User: The target is a PadR N-terminal domain-containing transcription regulator from Amycolatopsis.

Target sequence: MRAAREMDRLATTFLIGGTDARFTAVALRRDTGLRSSRMLPLLDEMKRLGWITTEWPETDPARAQCYYRLTERGREELSDA

Starting nanobody, numbered sequentially along the chain: QVQLVESGGGLVQAGGSLRLSCAASGYTFSDYVFGWYRQAPGKERELVAGIGPSPSDTYYADSVKGRFTISRDNAKNTVYLQMNSLKPEDTAVYYCAAPSASLDGKQYWGQGTQVTVSS

This is the structural model for those sequences.
């Protein structure tokens, strides 16, 4: 129950953003209110299922940044839930 | 306040290995991306490898893929760079970097550690 509600918060954030939006882990924590210890395992599961992917854009080559993005598979699977 | 301290650099023959460490302090470690950068004399600083909040979220520059491995130990607040099959072209000062804990857009840098690969 609790894990399903937490997953629903993450899924809603990604679905609202669509497949073109990207999020940092910090932004996802802010938007969902989840602690990292709760959120990171859920993000790992979403990655394992192919619902989200990570990106490392090079818009600032002096700065590393990891973003999470909803995949088309994730949009389809999470919309039915 | 983020403080980053690199260690593990040195002189090594081509084909050898080194393991760099970056000890981080002053904030919640698990939320942040860390990167290893390098800068050779007269060249621009380049991102070599990055690691996300989850240890499975990694990035490598093409020049080091298959030879370098980035990892993190959140319990020890430490990021590592395992460098195998070293080449003279890998000679540089290696820096650890992380974004500001306050989200002010700043990036904090360590002091750097010299890696020298002799042919």
């Amino acid at each position: 129950m609790r894990a399903a509600r937490e997953m629903d918060r993450l899924a809603t954030t990604f679905l609202i953003g669509g497949t073109d939006a990207r999020f940092t882990a910090v932004a996802l924590r802010r938007d969902t209110g989840l602690r990292s210890s709760r959120m990171l395992p859920l993000l790992d599961e979403m990655k394992r299922l192919g619902w989200i992917t990570t990106e490392w854009p090079e818009t600032d080559p002096a700065r590393a940044q990891c973003y999470y993005r909803l995949t088309e598979r994730g949009r389809e699977e999470l919309s039915d839930a | 306040q983020v403080q980053l301290v690199e260690s593990g650099g040195g002189l090594v023959q081509a084909g050898g290995s080194l393991r760099l460490s970056c000890a981080a302090s002053g904030y919640t470690f698990s939320d942040y991306v860390f990167g290893w950068y390098r800068q050779a004399p007269g060249k621009e600083r380049e991102l070599v490898a990055g690691i996300g909040p989850s240890p499975s979220d990694t990035y490598y520059a093409d020049s080091v893929k298959g030879r370098f491995t980035i990892s993190r130990d959140n319990a020890k607040n430490t990021v590592y760079l395992q460098m195998n099959s070293l080449k003279p072209e890998d000679t540089a000062v290696y820096y650890c970097a992380a974004p500001s804990a306050s989200l002010d857009g700043k990036q904090y840098w360590g002091q750097g550690t010299q890696v020298t690969v002799s042919s």

Every structure and binding outcome here is computed rather than measured.

Binder D57, in CDR2, forms a salt bridge with target K47, hydrogen-bonds to Y68 and touches T54 and C66. Binder Q107, in CDR3, rests against target R63. Do D to L at position 57 and Q to R at position 107 make the binder stickier in the predictions?

Reply: No, it is predicted to be less sticky, so the starting design remains the incumbent. No reliable pose emerges. Leucine cannot keep aspartate's polar bonds, and arginine may repel target R63, so either mutation could be responsible.

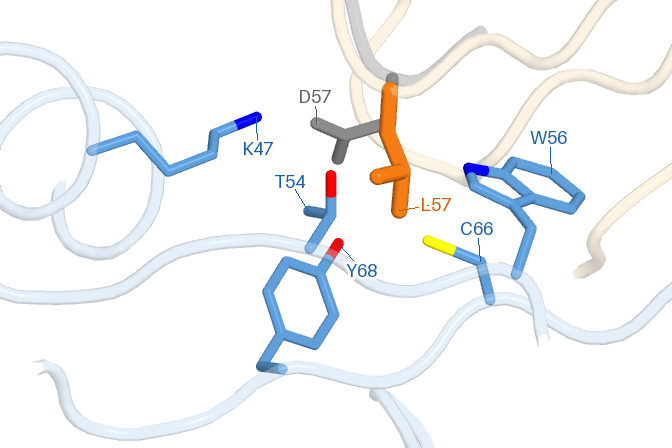
D to L at position 57 is overlaid on the earlier pose, with the old side chain gray, the new one orange, and target K47, T54 and Y68 blue. These views use one predicted model apiece and draw its polar contacts as dashes; only those that persist from model to model count as bonds in the text.

User: Where does D to N at position 57, beside target K47, stand relative to the incumbent?

Reply: Behind it in predicted binding, with no dependable pose. Asparagine keeps roughly the same shape but is neutral, which suggests that the negative charge facing target K47 matters.

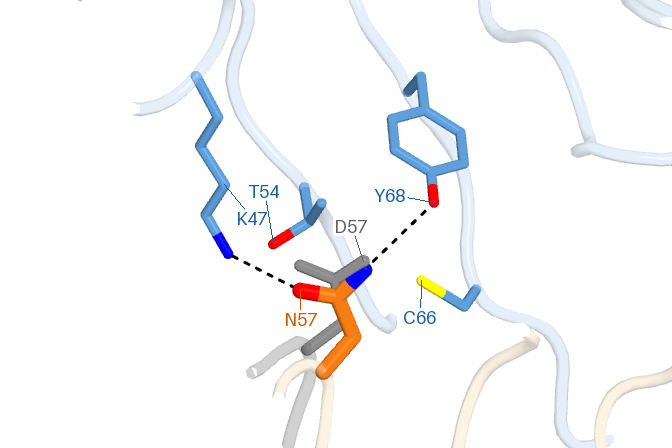
D to N at position 57 is shown with target K47, T54, C66 and Y68.

User: Binder D104 has no steady target contact. Is D to S at position 104, together with D to N at position 57, expected to enhance or reduce affinity?

Reply: It is expected to reduce it. The binder's placement is again uncertain. Losing the charge at position 57 could account for this, so little can be said about position 104.

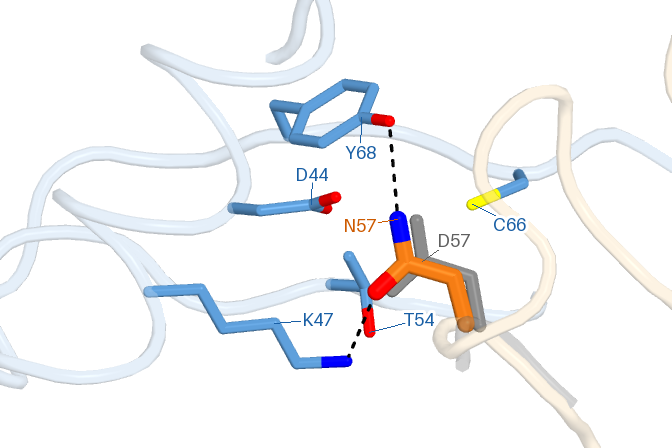
D to N at position 57 appears beside target D44, K47 and Y68.

User: Binder D31, in CDR1, makes a salt bridge with target R29 and a hydrogen bond to S36. Would D to S at position 31 bind better or worse?

Reply: Neither; predicted binding is about the same, and the incumbent stays. Serine hydrogen-bonds to target R29, while binder Y37 shifts from target A62 to P61 and binder V33 leaves target C66. This salt bridge appears dispensable.

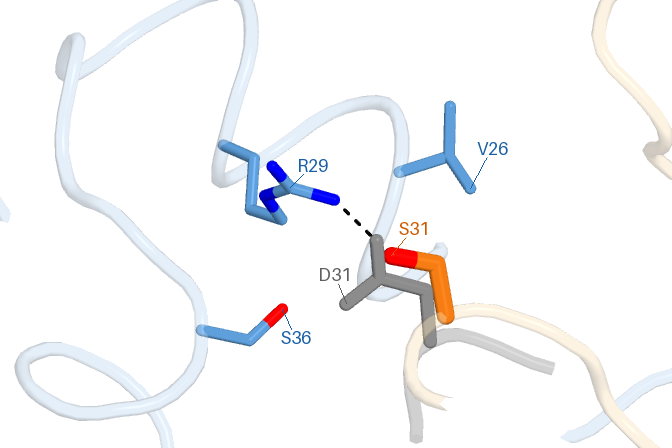
D to S at position 31 is shown with target V26, R29 and S36.

User: Binder L103 lies against target V26. Is L to M at position 103, with D to Q at position 57 beside target K47, a downgrade?

Reply: Yes, a predicted downgrade, with no trustworthy pose. Glutamine is another neutral replacement for the aspartate and probably has asparagine's drawback, though methionine may contribute.

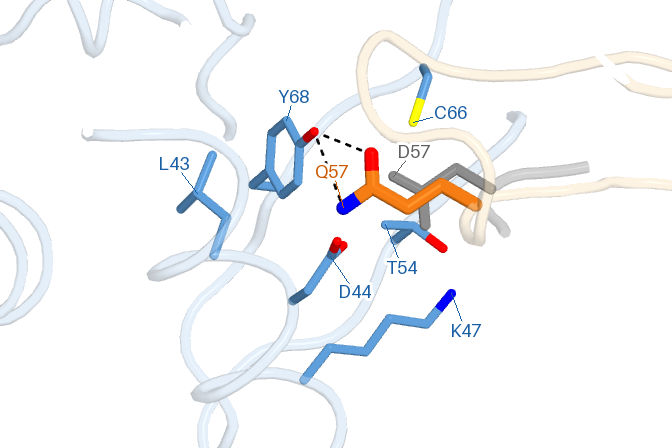
D to Q at position 57 sits among target D44, K47, T54 and Y68.

User: In CDR2, binder G52 grazes target W56 and C66, and binder S54 hydrogen-bonds to target D44. Do G to S at position 52 and S to D at position 54 make the binder stickier?

Reply: No, less sticky as modelled, and its contacts cannot be assigned. The new aspartate may repel target D44, and position 52 may lack room for a side chain.

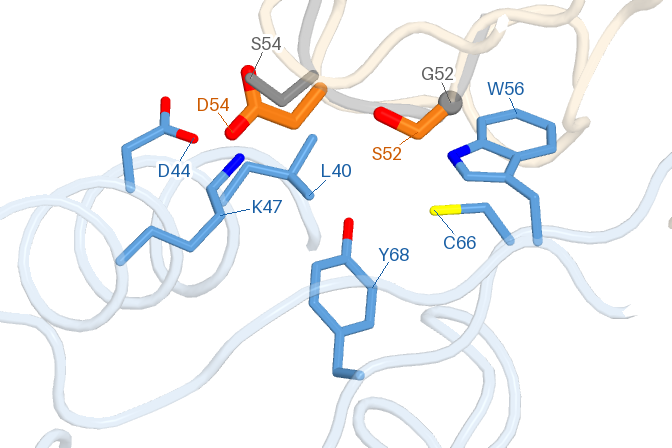
G to S at position 52 and S to D at position 54 are overlaid on the earlier pose near target D44, W56 and C66.

User: Binder P53 sits against target A25 and L40, and binder T58 brushes target W56. Where does the variant with P to R at position 53 and T to P at position 58 stand?

Reply: Behind the incumbent, by prediction, without a settled pose. A long, charged arginine may suit that nonpolar patch poorly, and removing one proline while adding another could reshape CDR2.

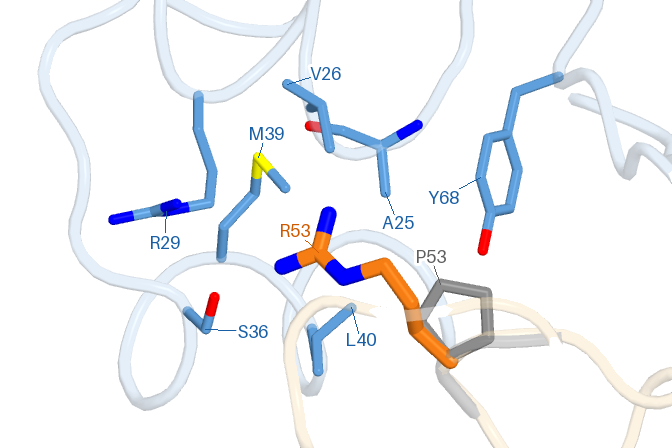
P to R at position 53 is overlaid on the earlier pose near target A25, R29 and L40.

User: Binder S54 bonds to target D44, while binder P99 has no consistent partner. Are S to N at position 54 and P to A at position 99 expected to enhance or reduce affinity?

Reply: They are expected to reduce it. No clear pose shows why. Asparagine might fit poorly where serine sits, or alanine might loosen CDR3.

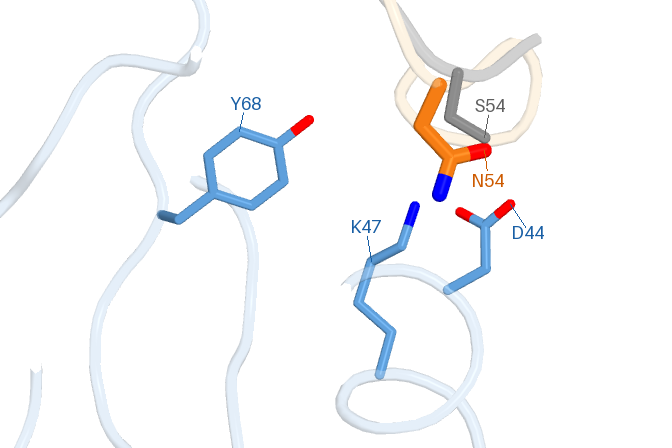
S to N at position 54 is overlaid on the earlier pose beside target D44, K47 and Y68.

User: Binder S30 lightly touches target S36 and L40, as binder G52 does target W56 and C66. Would S to G at position 30 with G to L at position 52 bind better or worse?

Reply: Worse, the prediction says, and the docking is unresolved. Both replacements of binder G52 accompany a loss, hinting at a need for glycine's size or flexibility, but neither is tested alone.

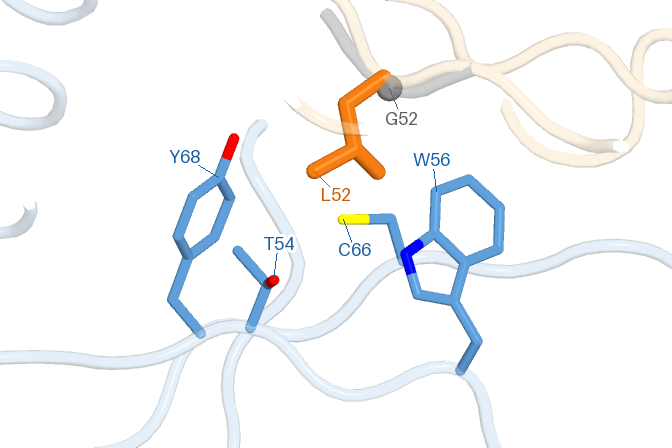
G to L at position 52 is overlaid on the earlier pose near target T54, W56 and C66.

User: Is D to F at position 57, replacing the partner of target K47 and Y68, a downgrade?

Reply: Yes, a computed downgrade, with no convincing placement. An aromatic ring offers more surface for packing, but apparently cannot make up for the salt bridge and hydrogen bond.

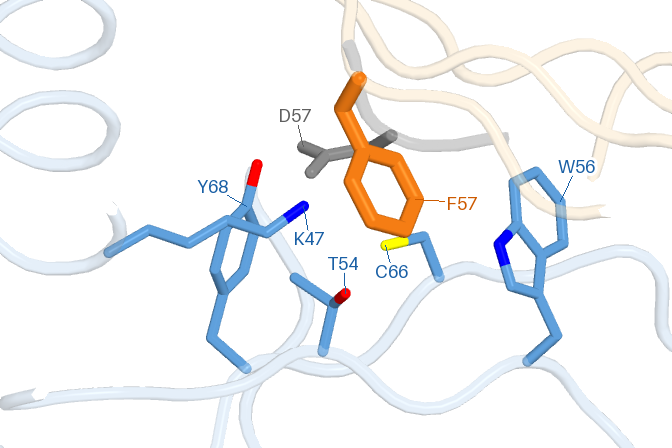
D to F at position 57 is shown with target K47, W56 and Y68.

User: Binder G35, in CDR1, only just reaches target A64. Does G to L at position 35 make the binder stickier?

Reply: Yes, it is predicted to be stickier and becomes the incumbent. Leucine packs against target A64. Binder Y37 trades target A62 for P61, including a bond to its backbone, and binder L103 leaves target V26. The nonpolar side chain probably fills space that glycine leaves empty.

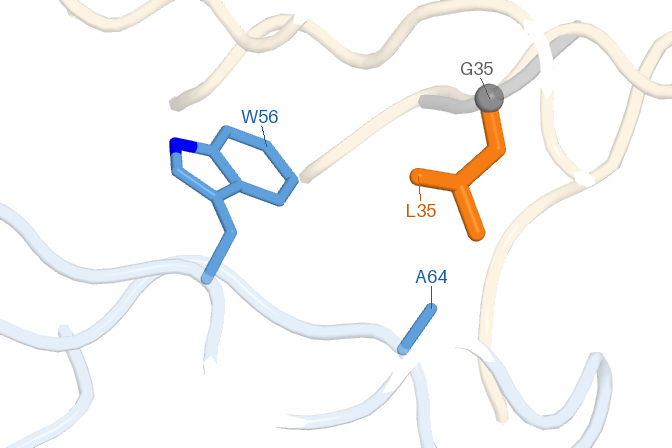
G to L at position 35 appears beside target W56 and A64.

User: Binder L35 now touches target A64, and binder S56 hydrogen-bonds to target K47. Where do L to I at position 35 and S to N at position 56 put the design?

Reply: Far ahead in predicted binding, so both are carried forward. I35 reaches target P61 as well as A64, and N56 makes a backbone hydrogen bond with target K47. Binder framework residue R45 gains a salt bridge with target D60 and touches P61, although binder Y37 loses its bond to target P61. Branched isoleucine may fit this target loop more snugly, but the two mutations cannot be credited separately.

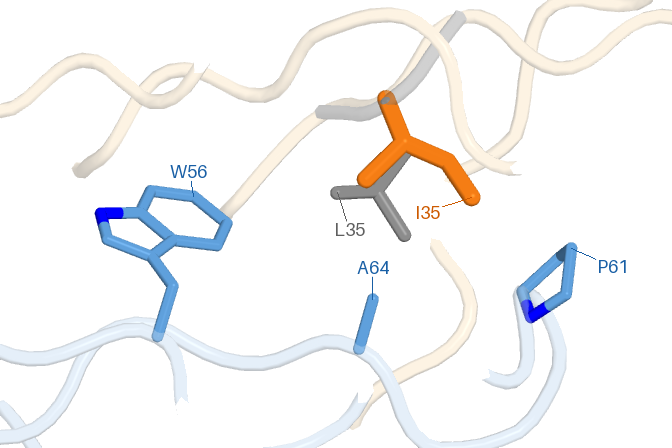
L to I at position 35 is shown with target W56, P61 and A64.

User: In this incumbent, binder P99 rests on target A62, and binder L103 skims target V26 and R29. Are P to E at position 99 and L to F at position 103 expected to enhance or reduce affinity?

Reply: They are expected to reduce it greatly. The binder adopts a different pose, with E99 against target V26 and F103 scarcely reaching target R30. Losing the rigid proline or adding the bulky ring may redirect CDR3.

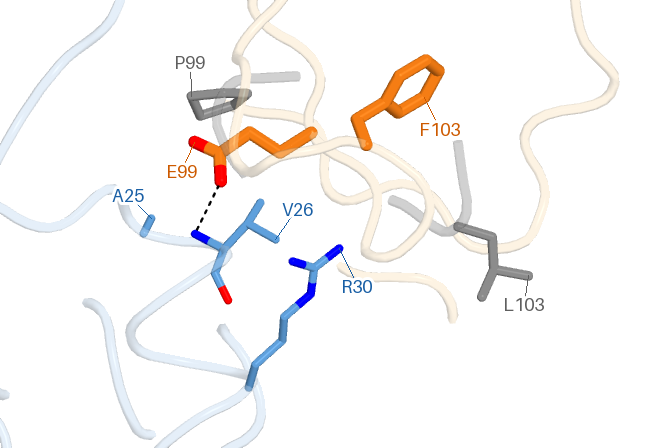
P to E at position 99 and L to F at position 103 appear near target A25, V26 and R30, with the old binder overlaid on the new pose.

User: Binder D57 still pairs with target K47 and Y68, but lies near the like-charged target D44. Binder A101 grazes target V26 and Q65. Would D to N at position 57 with A to D at position 101 bind better or worse?

Reply: Worse, as modelled. N57 keeps only its contact with target T54. D101 hydrogen-bonds to target T24 and touches V26, but binder R45 and N56 lose their bonds to target D60 and K47, respectively. The lost attractions seem to outweigh both the new contacts and any relief from repulsion.

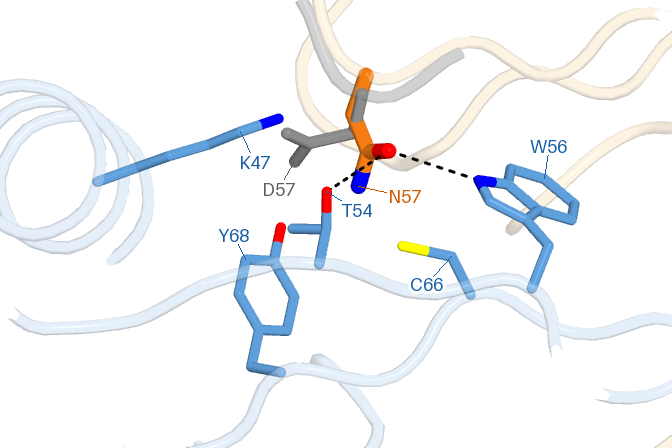
D to N at position 57 sits among target K47, T54, C66 and Y68.

User: Binder D31 bonds to target R29 and S36, while binder S100 bonds to the backbone of target A64 and touches Q65. Are D to P at position 31 and S to D at position 100 a downgrade?

Reply: No, a predicted upgrade, and this variant becomes the incumbent. P31 has no lasting contact, but neighboring binder Y32 now lies against target A25 and V26 and hydrogen-bonds to S36. D100 touches target V26 and hydrogen-bonds to Q65. Binder D57 is no longer close to target D44, though binder N56 loses its bond to target K47. Proline may help by setting up Y32, but its share of the gain is unknown.

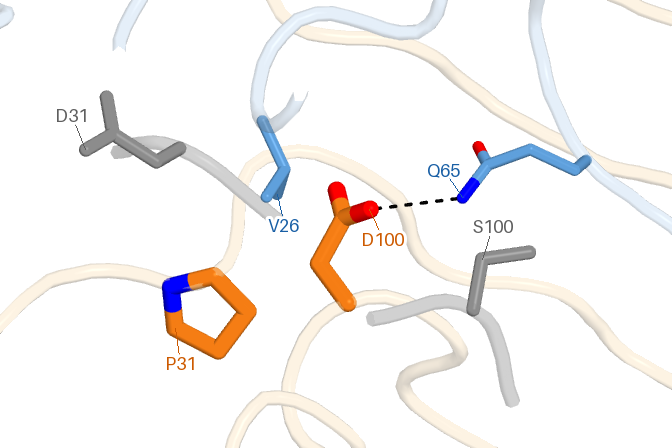
D to P at position 31 and S to D at position 100 appear with target V26 and Q65, with the old binder overlaid on the new pose.

User: Binder G50 brushes target W56, and binder Y59 packs against it. Do G to V at position 50 and Y to F at position 59 make the binder stickier?

Reply: No, far less sticky by prediction, with no reliable pose. Phenylalanine removes only a hydroxyl, so valine crowding the tryptophan seems the likelier cause, though neither mutation is isolated.

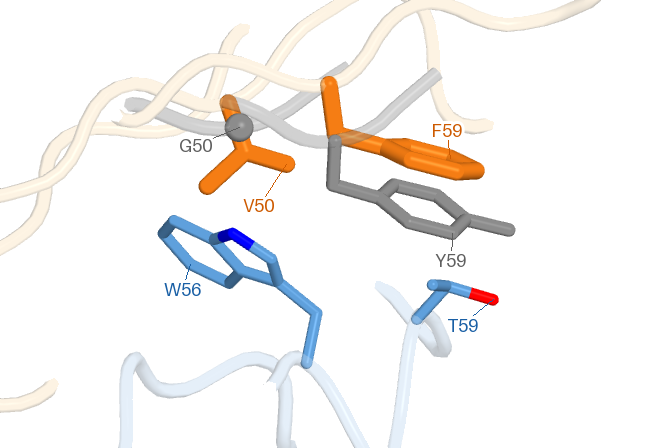
G to V at position 50 and Y to F at position 59 are shown with target W56 and T59.

User: Binder I35 now contacts target W56, P61 and A64. Where does I to W at position 35 stand?

Reply: Far behind the incumbent in computed binding. W35 still touches target P61 and A64, but not W56. Binder L47 leaves target P61, and binder D100 loses its bond to target Q65, while CDR3 picks up other contacts. The space that accepts leucine or isoleucine is probably too small for tryptophan.

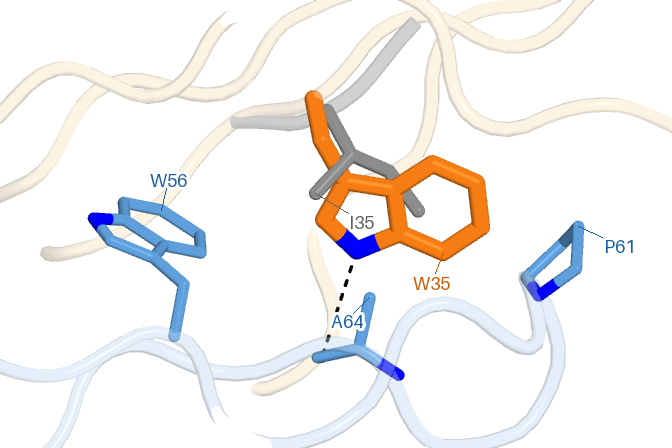
I to W at position 35 appears among target W56, P61 and A64.

User: Binder Y32 spans target A25, V26, S36 and L40, and binder Y59 leans on target W56. Are Y to V at position 32 and Y to W at position 59 expected to enhance or reduce affinity?

Reply: They are expected to reduce it sharply. V32 reaches only target L40, giving up the hydrogen bond to S36. Binder W59 keeps target W56 and adds target T59, while binder D100 loses its bond to target Q65. The shrunken contact at position 32 is a plausible cause, although the larger ring at 59 may also interfere.

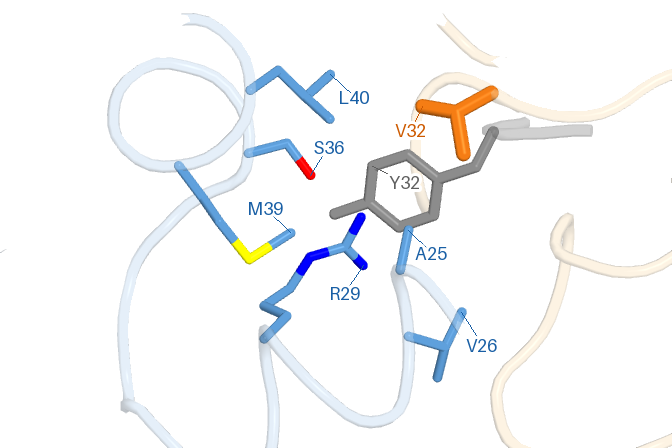
Y to V at position 32 is shown with target A25, V26, S36 and L40.

User: Binder V33 nestles against target W56 and Q65, and binder G50 grazes that same tryptophan. Would V to N at position 33 with G to L at position 50 bind better or worse?

Reply: Far worse in the prediction, which leaves the pose undetermined. Asparagine puts a polar group at a hydrophobic contact, and leucine may crowd target W56, as suspected for valine at position 50.

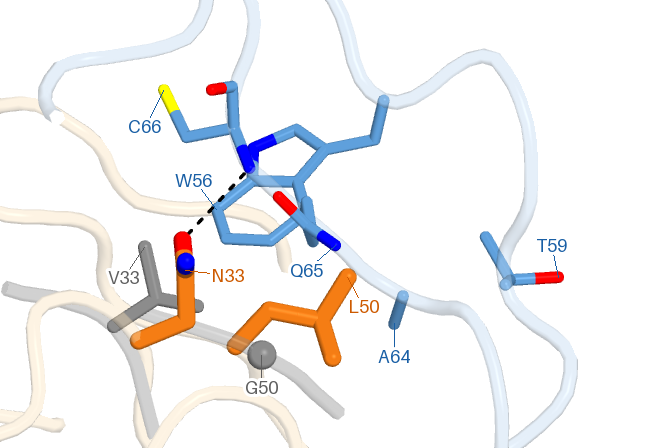
V to N at position 33 and G to L at position 50 appear near target W56, Q65 and C66.

User: Which design comes out best, and what does this target want from a binder?

Reply: The best carries D to P at position 31, G to I at position 35, S to N at position 56 and S to D at position 100. It is predicted to bind far better than the start, with a confidently modelled interface.

Its sequence is: QVQLVESGGGLVQAGGSLRLSCAASGYTFSPYVFIWYRQAPGKERELVAGIGPSPNDTYYADSVKGRFTISRDNAKNTVYLQMNSLKPEDTAVYYCAAPDASLDGKQYWGQGTQVTVSS

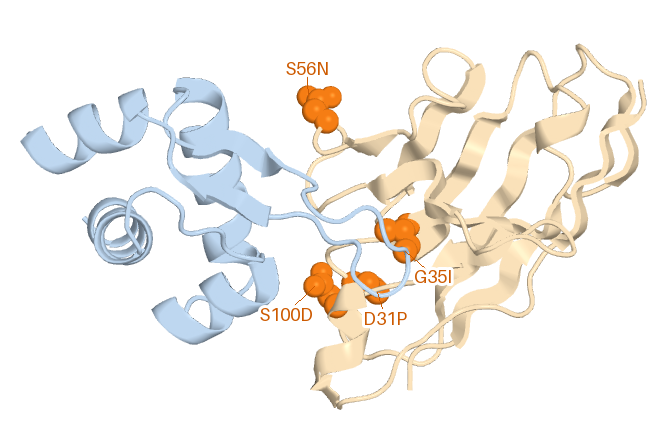
The whole final complex shows the target in pale blue and the binder in pale orange, with side chains that differ from the start as orange spheres.

The predictions favor a negative charge at binder position 57, facing target K47. Around target W56, P61 and A64, they favor a hydrophobic surface made of binder V33, Y37, L47, Y59 and a medium-sized aliphatic side chain at 35, with isoleucine in the best design.

Against the target's helices, the favored design uses binder Y32 for broad packing and a hydrogen bond to target S36, with binder P53 on target L40 and binder L103 on target V26. Short polar side chains at binder 54 and 100 hydrogen-bond to target K47 and Q65, respectively. A salt bridge to target R29 appears unnecessary.

The predictions most clearly disfavor neutralizing position 57 or putting tryptophan at 35. Less certainly, because these mutations come in pairs, they disfavor adding side chains at binder G50 or G52, shrinking Y32, and replacing P53, S54 or P99.